Designing a minibinder against a Verrucomicrobiota NUDIX domain protein

The target is a NUDIX domain protein from Verrucomicrobiota: MVTVSYHYVLAIREIFPMTKRVGKSKRVKIRQSAGILMYDNSRGNGDDLHVLIVHPGGPLFANKNEGYWSIPKGEFHPGEDAFDAAMREFEEETGLKPGRASEYLPLGMIIQKGGKVVYAWAVKGRWSEDRIVRSNTFKMEWPPSSGVWMDVPEVDRVDMAPVSRARILLKNSQVAFIDRLQVLLSAGNA

The starting design is a helical minibinder of 65 residues: MTRKETQEKQLANFLKLLKAAKKNKGNKEALKIFLEIAKNIKGQVTFETKPQFKEIIEILREFKK

Folding the sequences together gives this model.
């Protein structure tokens, strides 16, 4: 039998204050995604941190750029492990094999507009400019109510962008992952 | 590698970075970031990974002092 000490419980409450109940919360389906922020910090000076970001496909996003990019990510069910989902979706969207689990750094979670939760991990890696983007497709009726259906890729562009550009291109809530990555990397250099 | 082993290694990596950041005593920006990440690590910790998480908690308490 494992005994949880009184001091450990108090430490937990001190660090993680009790969260207040959110609304009625019963049977509310929280949409959740998990993703990978792949970074490359081997390009020379400290200002050359690059991160891999993806752009949504389809006619709705064809002319949308700033604020519409994302880390590679996908939805998962509450019974599925978030990190396993993040690795699966990363491979599906980029074609890159996930690295060893020990190489990943947790970045926590953020909440996107609309209440969707995104969990993320960071890993060091490289993107080859000659790699072909591979993405699952889905059928979409376009224009709306037209009876016309087209195949749309989930991701139509991948970019290994410097963080200064990534901060502009990413959905605003995901910029926090960049901040967290930079702090973790700075700690490792100290 | 099992999910438990994965969590333990990821906790160990996070703890290593937190210890390194501790040497920069008084860096409130870094503390805020480590606290934000740790909130989600708590939700993923099992009893088998509890000793590493307990150490993370103790260090974070020192940052808050």
């Amino acid at each position: 039998m494992v005994t949880v000490s009184y001091h450990y419980v108090l430490a937990i409450r001190e660090i993680f204050p009790m969260t207040k109940r959110v609304g009625k919360s019963k049977r509310v389906k929280i949409r959740q995604s998990a993703g990978i922020l792949m970074y490359d910090n081997s390009r020379g000076n400290g200002d050359d941190l690059h991160v891999l970001i993806v752009h949504p496909g389809g006619p709705l996003f064809a002319n949308k750029n700033e604020g519409y990019w994302s880390i590679p990510k996908g939805e998962f069910h509450p019974g599925e492990d978030a990190f396993d989902a993040a690795m699966r979706e990363f491979e599906e969207e980029t074609g890159l094999k996930p690295g060893r689990a020990s190489e990943y750094l947790p970045l926590g979670m953020i909440i996107q507009k609309g209440g969707k939760v995104v969990y993320a991990w960071a890993v060091k890696g490289r993107w080859s400019e000659d790699r072909i983007v591979r993405s699952n497709t889905f059928k979409m009726e376009w224009p709306p109510s037209s009876g016309v259906w087209m195949d749309v890729p989930e991701v139509d562009r991948v970019d290994m962008a410097p963080v200064s550009r990534a901060r502009i291109l990413l959905k605003n809530s995901q910029v926090a992952f960049i901040d967290r990555l930079q702090v973790l990397l700075s700690a490792g250099n100290a | 590698m099992t999910r438990k082993e994965t969590q333990e290694k990821q906790l160990a990596n996070f703890l290593k970075l937190l210890k390194a950041a501790k040497k920069n005593k008084g860096n409130k920006e870094a503390l805020k970031i480590f606290l934000e990440i740790a909130k989600n690590i708590k939700g993923q910790v099992t009893f088998e990974t509890k000793p590493q998480f307990k150490e993370i908690i103790e260090i974070l308490r020192e940052f808050k002092k």

The site spans target strand residues L105 to M109, Y119 and W121, and nearby helices carrying F83, S102, R180, V183 and L184. The binder's first two helices cover this surface, while its second and third also meet the target's N-terminal stretch. Residues numbered above 65 belong to the target, and lower numbers belong to the binder unless marked otherwise. All structures and binding outcomes here are computed predictions, and none comes from an assay.

Does A38->V give the target a stronger partner than the starting design? No, a weaker one is predicted. In the second helix, alanine only grazes target F16, whereas valine rests against it. Contacts also appear elsewhere, including Q10 with F83 and N13 with L105, so the contacts do not explain the decline.

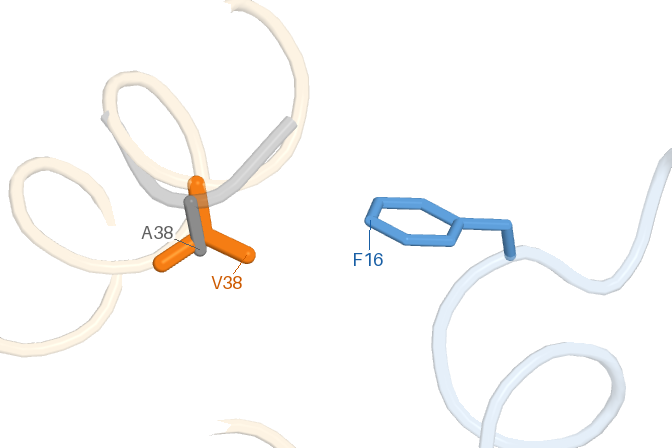
A38->V beside target F16, with the old side chain gray, the new one orange and target residues blue. Here and below, any dashes link polar atoms that lie close in one sampled model; the text follows the consensus of the predictions, so the two can differ.

Is K9->Q/F34->L/E36->D likely to harm binding? Yes, it is predicted to be very harmful. In the starting design, K9 lies against S102, F34 covers the hydrophobic V183, L184 and A187, and E36 forms a salt bridge with R180. The variant cannot be placed reliably. Smaller side chains at 34 and 36 may fall short of their partners, but no substitution is tested alone here.

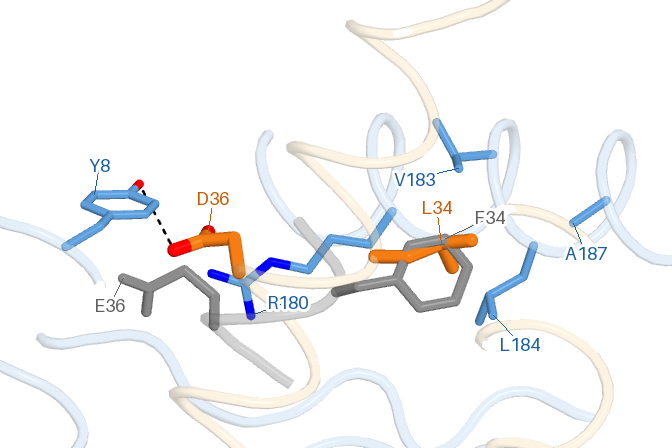
F34->L and E36->D with target Y8, R180, V183, L184 and A187.

How does E36->M fare against the target, compared with the best design so far? It fares far worse in the prediction. Methionine still lies against R180 but cannot form glutamate's salt bridge, which suggests that contact alone is a poor replacement for charge pairing here.

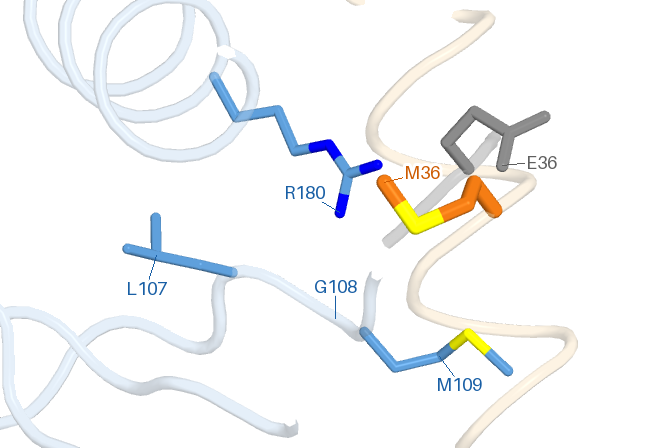
E36->M with target L107, G108, M109 and R180.

Would dropping I33->K/I37->F/K42->I mean missing a better binder? No, predicted binding declines sharply. Along the second helix, I33 originally meets R180 and V183, I37 nestles among P106, L107, R180 and L184, and K42 touches target F16. No dependable binding arrangement emerges for the variant. Lysine might be repelled by R180, and phenylalanine might crowd the space that I37 fills.

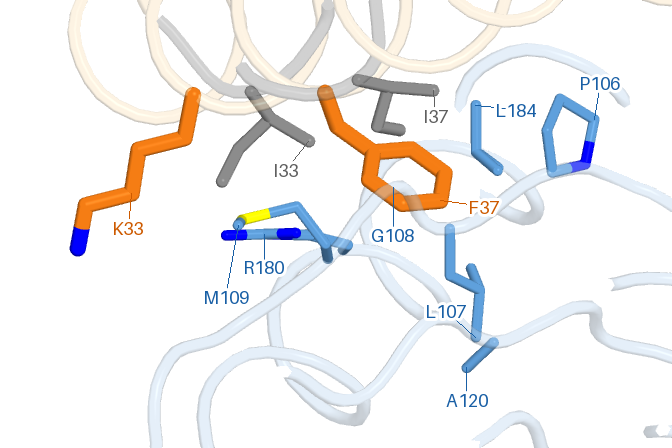
I37->F and I33->K laid onto the earlier design's pose, near target P106, L107, R180 and L184.

Does R3->M/K9->R/A20->Y make the binder stick better? No, it makes modelled binding much worse, and the binder's position becomes uncertain. All three sit in the first helix, where R3 pairs with D81, K9 touches S102 and A20 just reaches A187. Losing the salt bridge or forcing a large ring beside A187 could each be responsible.

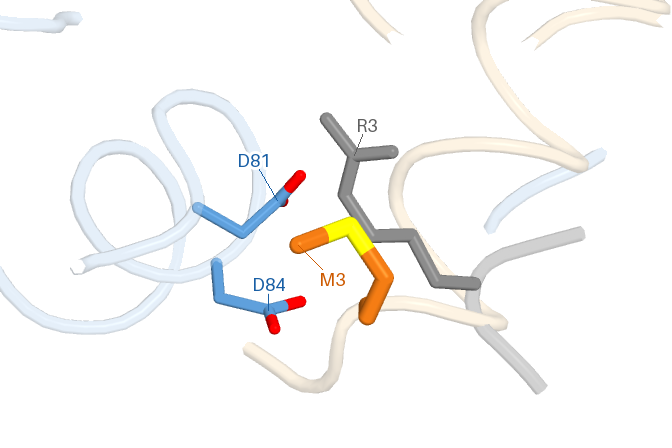
R3->M laid onto the earlier design's pose, with target D81 and D84.

After N40->G, does the binder bind more or less avidly? More avidly, the prediction suggests. Asparagine in the second helix presses against G108 and M109, while glycine only brushes these and Y119. F34 also loses its contact with A187. Removing the side chain may let the helix settle more comfortably against the target strand. This becomes the best design so far, and G40 is carried forward.

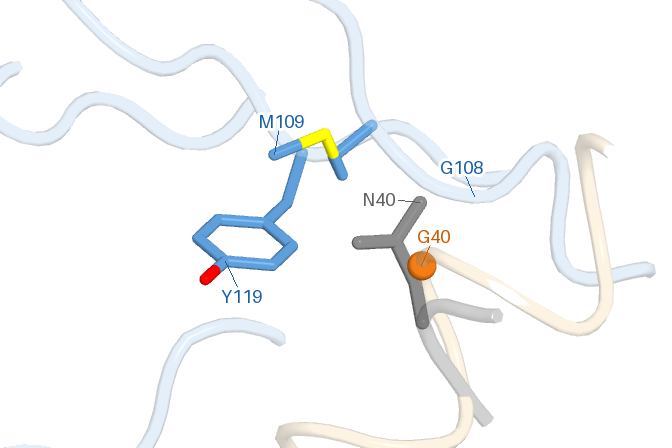
N40->G with target G108, M109 and Y119.

Does L17->Q/K39->Q/R61->N give the target a stronger partner than the best design so far? No, the computed partner is weaker. L17 in the first helix contacts L105, L184 and A187. Glutamine keeps only L184 and adds a hydrogen bond to the G188 backbone. The other substitutions give up K39's contact with target F16, along with R61's salt bridge to target E14 and contact with target I15. Any of these losses could outweigh the new bond.

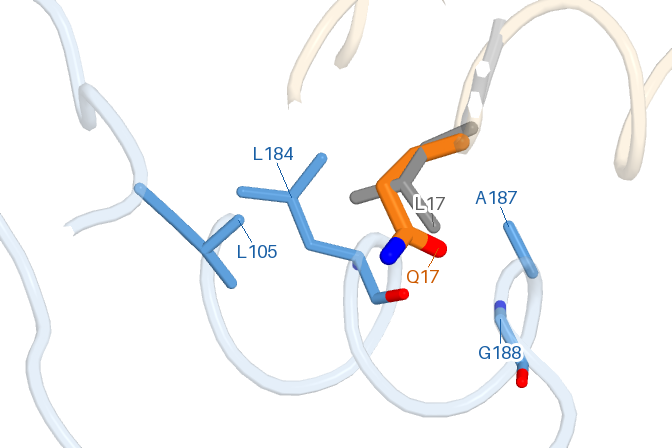
L17->Q with target L105, L184, A187 and G188.

Is I37->E likely to harm binding? Yes, severe harm is predicted. Isoleucine sits among P106, L107, R180 and L184, and with glutamate the binder has no well-defined placement. Burying a charge in this largely hydrophobic spot probably costs more than nearby R180 can repay.

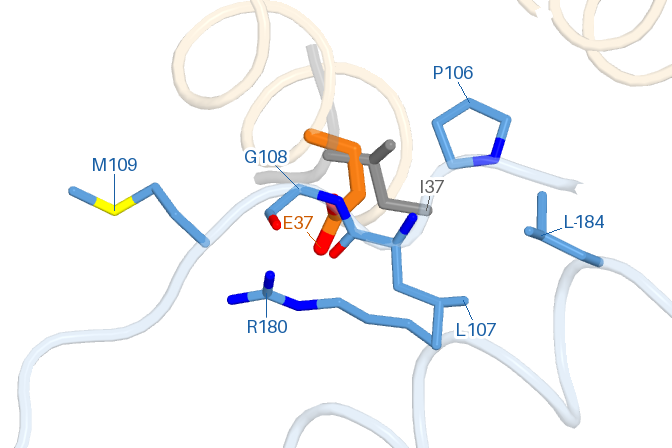
I37->E laid onto the earlier design's pose, among target P106, L107, R180 and L184.

How does I37->L fare compared with the best design so far? It is predicted to fare far worse, with no trustworthy model of its contacts. Leucine matches isoleucine in size and is similarly hydrophobic, but it branches farther from the backbone. The space between P106, L107, R180 and L184 therefore seems sensitive to shape.

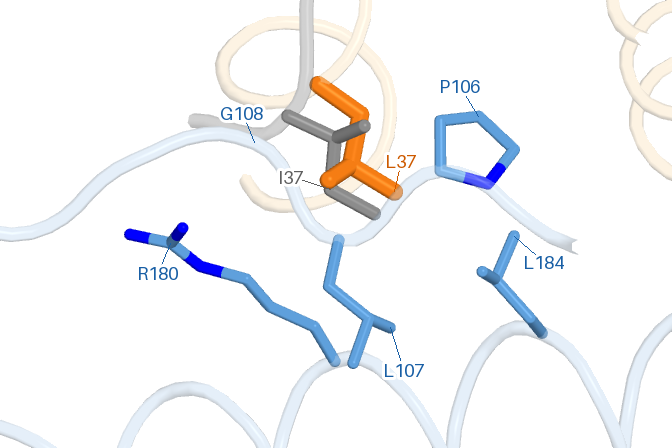
I37->L with target P106, L107, G108, R180 and L184.

Would dropping K9->Q mean missing a better binder? No, it is expected to bind about the same, so K9 stays. Glutamine lies against S102 as lysine does, which points to F34->L or E36->D in the earlier decline involving K9->Q. The salt bridge from E36 to R180 also disappears here without evident cost, so its loss may not fully explain the E36->M result.

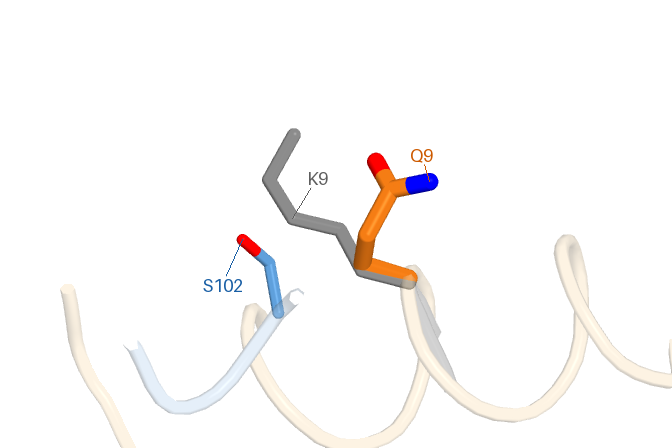
K9->Q beside target S102.

Does G40->Q/I41->V/F53->D make the binder stick better? No, predicted binding is much worse. Beforehand, G40 skims the target strand, I41 rests on P106, and F53 in the third helix meets target Y8 and F16. The variant finds no convincing fit. Renewed bulk at 40, a shorter side chain at 41 and a charge facing aromatic rings are all plausible causes.

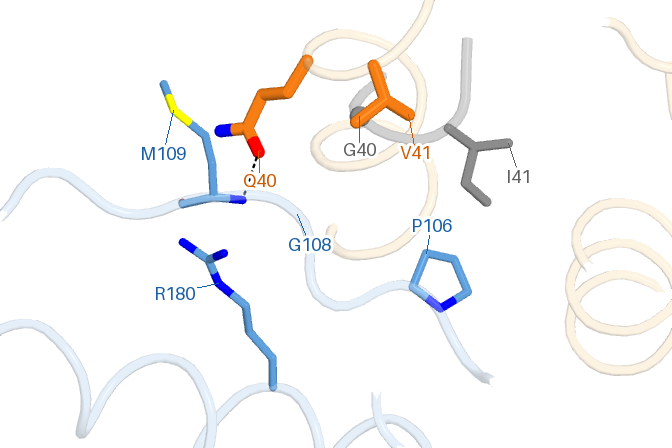
G40->Q and I41->V with target P106, G108, M109 and R180.

After F14->W/A21->I/L35->I, does the binder bind more or less avidly? Far less avidly, by prediction. Binder F14 normally sits against P106 and L184, while A21 lightly touches A187, and L35 grazes target I15 and F16. The new contacts cannot be assigned with confidence, but the larger residues at 14 and 21 may push the first helix away.

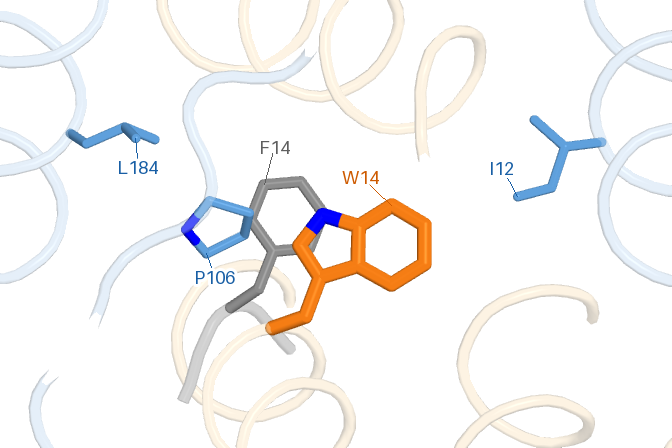
F14->W with target I12, P106 and L184.

Does A30->L/I33->N/E36->T give the target a stronger partner? No, a much weaker one is predicted. Leucine makes fuller contact with V183 than alanine does, and F34 regains A187. However, asparagine at 33 keeps V183 while losing D179 and R180, and threonine at 36 trades the salt bridge for a glancing touch. The looser hold around R180 may outweigh the gains.

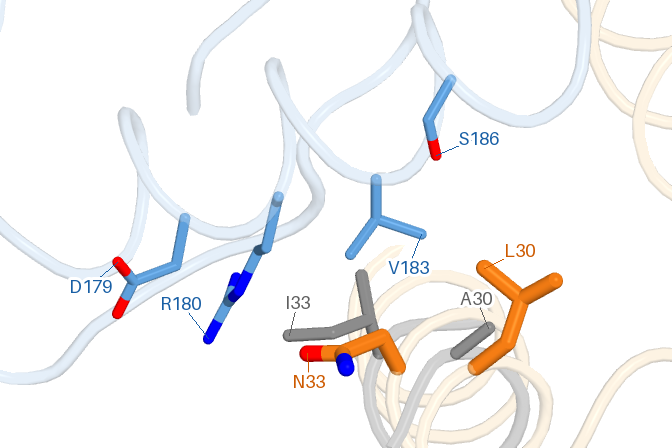
I33->N and A30->L with target D179, R180, V183 and S186.

Is I37->V likely to harm binding? No, it is predicted to be neutral, and I37 stays. Valine keeps P106, L107 and R180 but no longer reaches L184. Like isoleucine, it branches at the carbon next to the backbone, which may be why it is tolerated where leucine and glutamate are not.

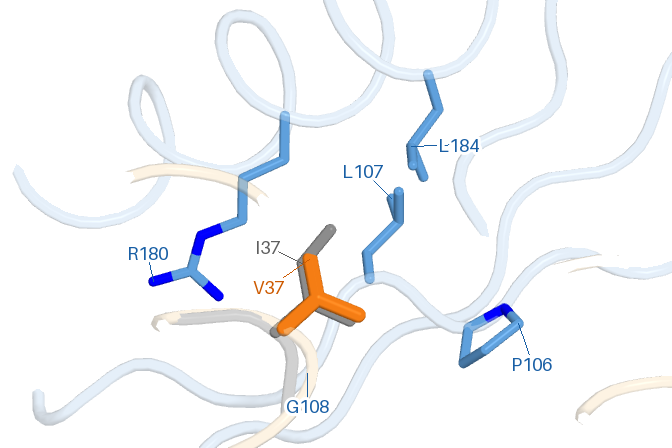
I37->V with target P106, L107, G108, R180 and L184.

How does T6->K/G43->P/Q44->L fare compared with the best design so far? It fares better in the prediction, and all three substitutions are kept. In the first helix, lysine preserves threonine's contacts with F83 and A101 and adds a salt bridge to D84. In the second, proline brushes Y119 where glycine has no stable contact, and leucine replaces glutamine against Y119 and W121. Q10 gains packing against W121 but loses Y104, and N13 gains L105. Both the charge pair and a more hydrophobic cover for the rings could help, though their effects cannot be separated.

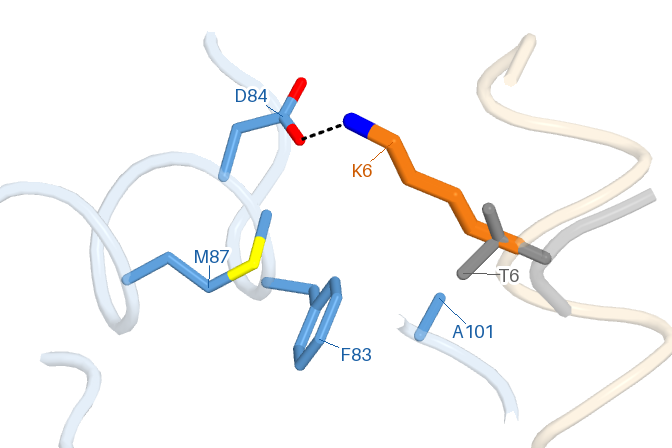
T6->K with target F83, D84, M87 and A101.

Would dropping K9->N/F34->V/E36->L mean missing a better binder? No, computed binding falls steeply. Asparagine still touches S102, but valine loses phenylalanine's hold on V183 and L184, and leucine hardly reaches R180, glutamate's salt-bridge partner. The binder also shifts on the target, suggesting that its second helix has lost an anchor.

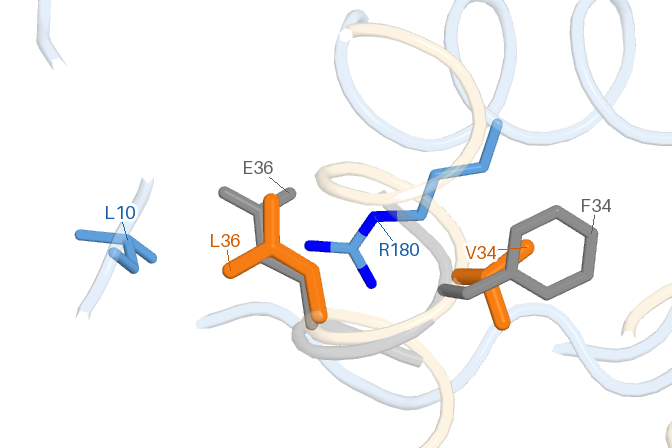
F34->V and E36->L with target L10 and R180, the old binder laid onto the new pose.

The best design overall carries T6->K/N40->G/G43->P/Q44->L and is predicted to bind far better than the start, with a confidently modelled interface: MTRKEKQEKQLANFLKLLKAAKKNKGNKEALKIFLEIAKGIKPLVTFETKPQFKEIIEILREFKK

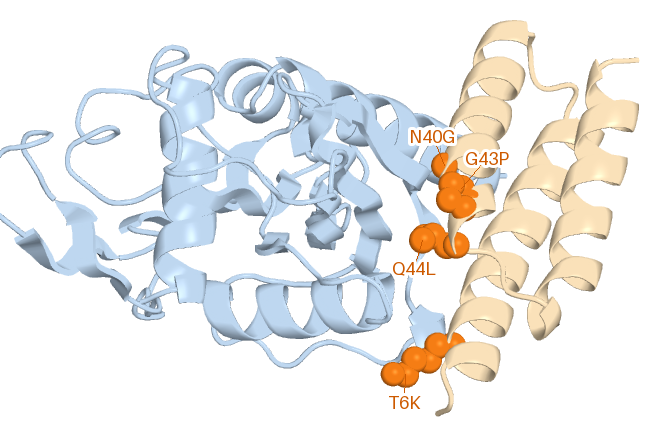
The final complex, with the target pale blue, the binder pale orange and side chains that differ from the start as orange spheres.

The predictions favor a hydrophobic center, with binder F14, L17, I33, F34, I37 and I41 covering target L105 to L107 and the helix from R180 to A187. The clearest preference is at 37, for isoleucine or valine. Single substitutions also favor alanine over valine at 38, glycine over asparagine at 40, and glutamate over methionine at 36, facing R180.

Around that center, the favored design has hydrogen bonds from R3, Q10 and N13, a positive K6 near D84, and nonpolar P43 and L44 by Y119, although the last three are supported only as a group. Position 9 accepts lysine or glutamine. The predictions argue against leucine or a negative charge at 37 and added bulk at 38 or 40. More tentatively, since those substitutions come in combinations, they disfavor polar residues at 17 or 33 and smaller replacements for F34.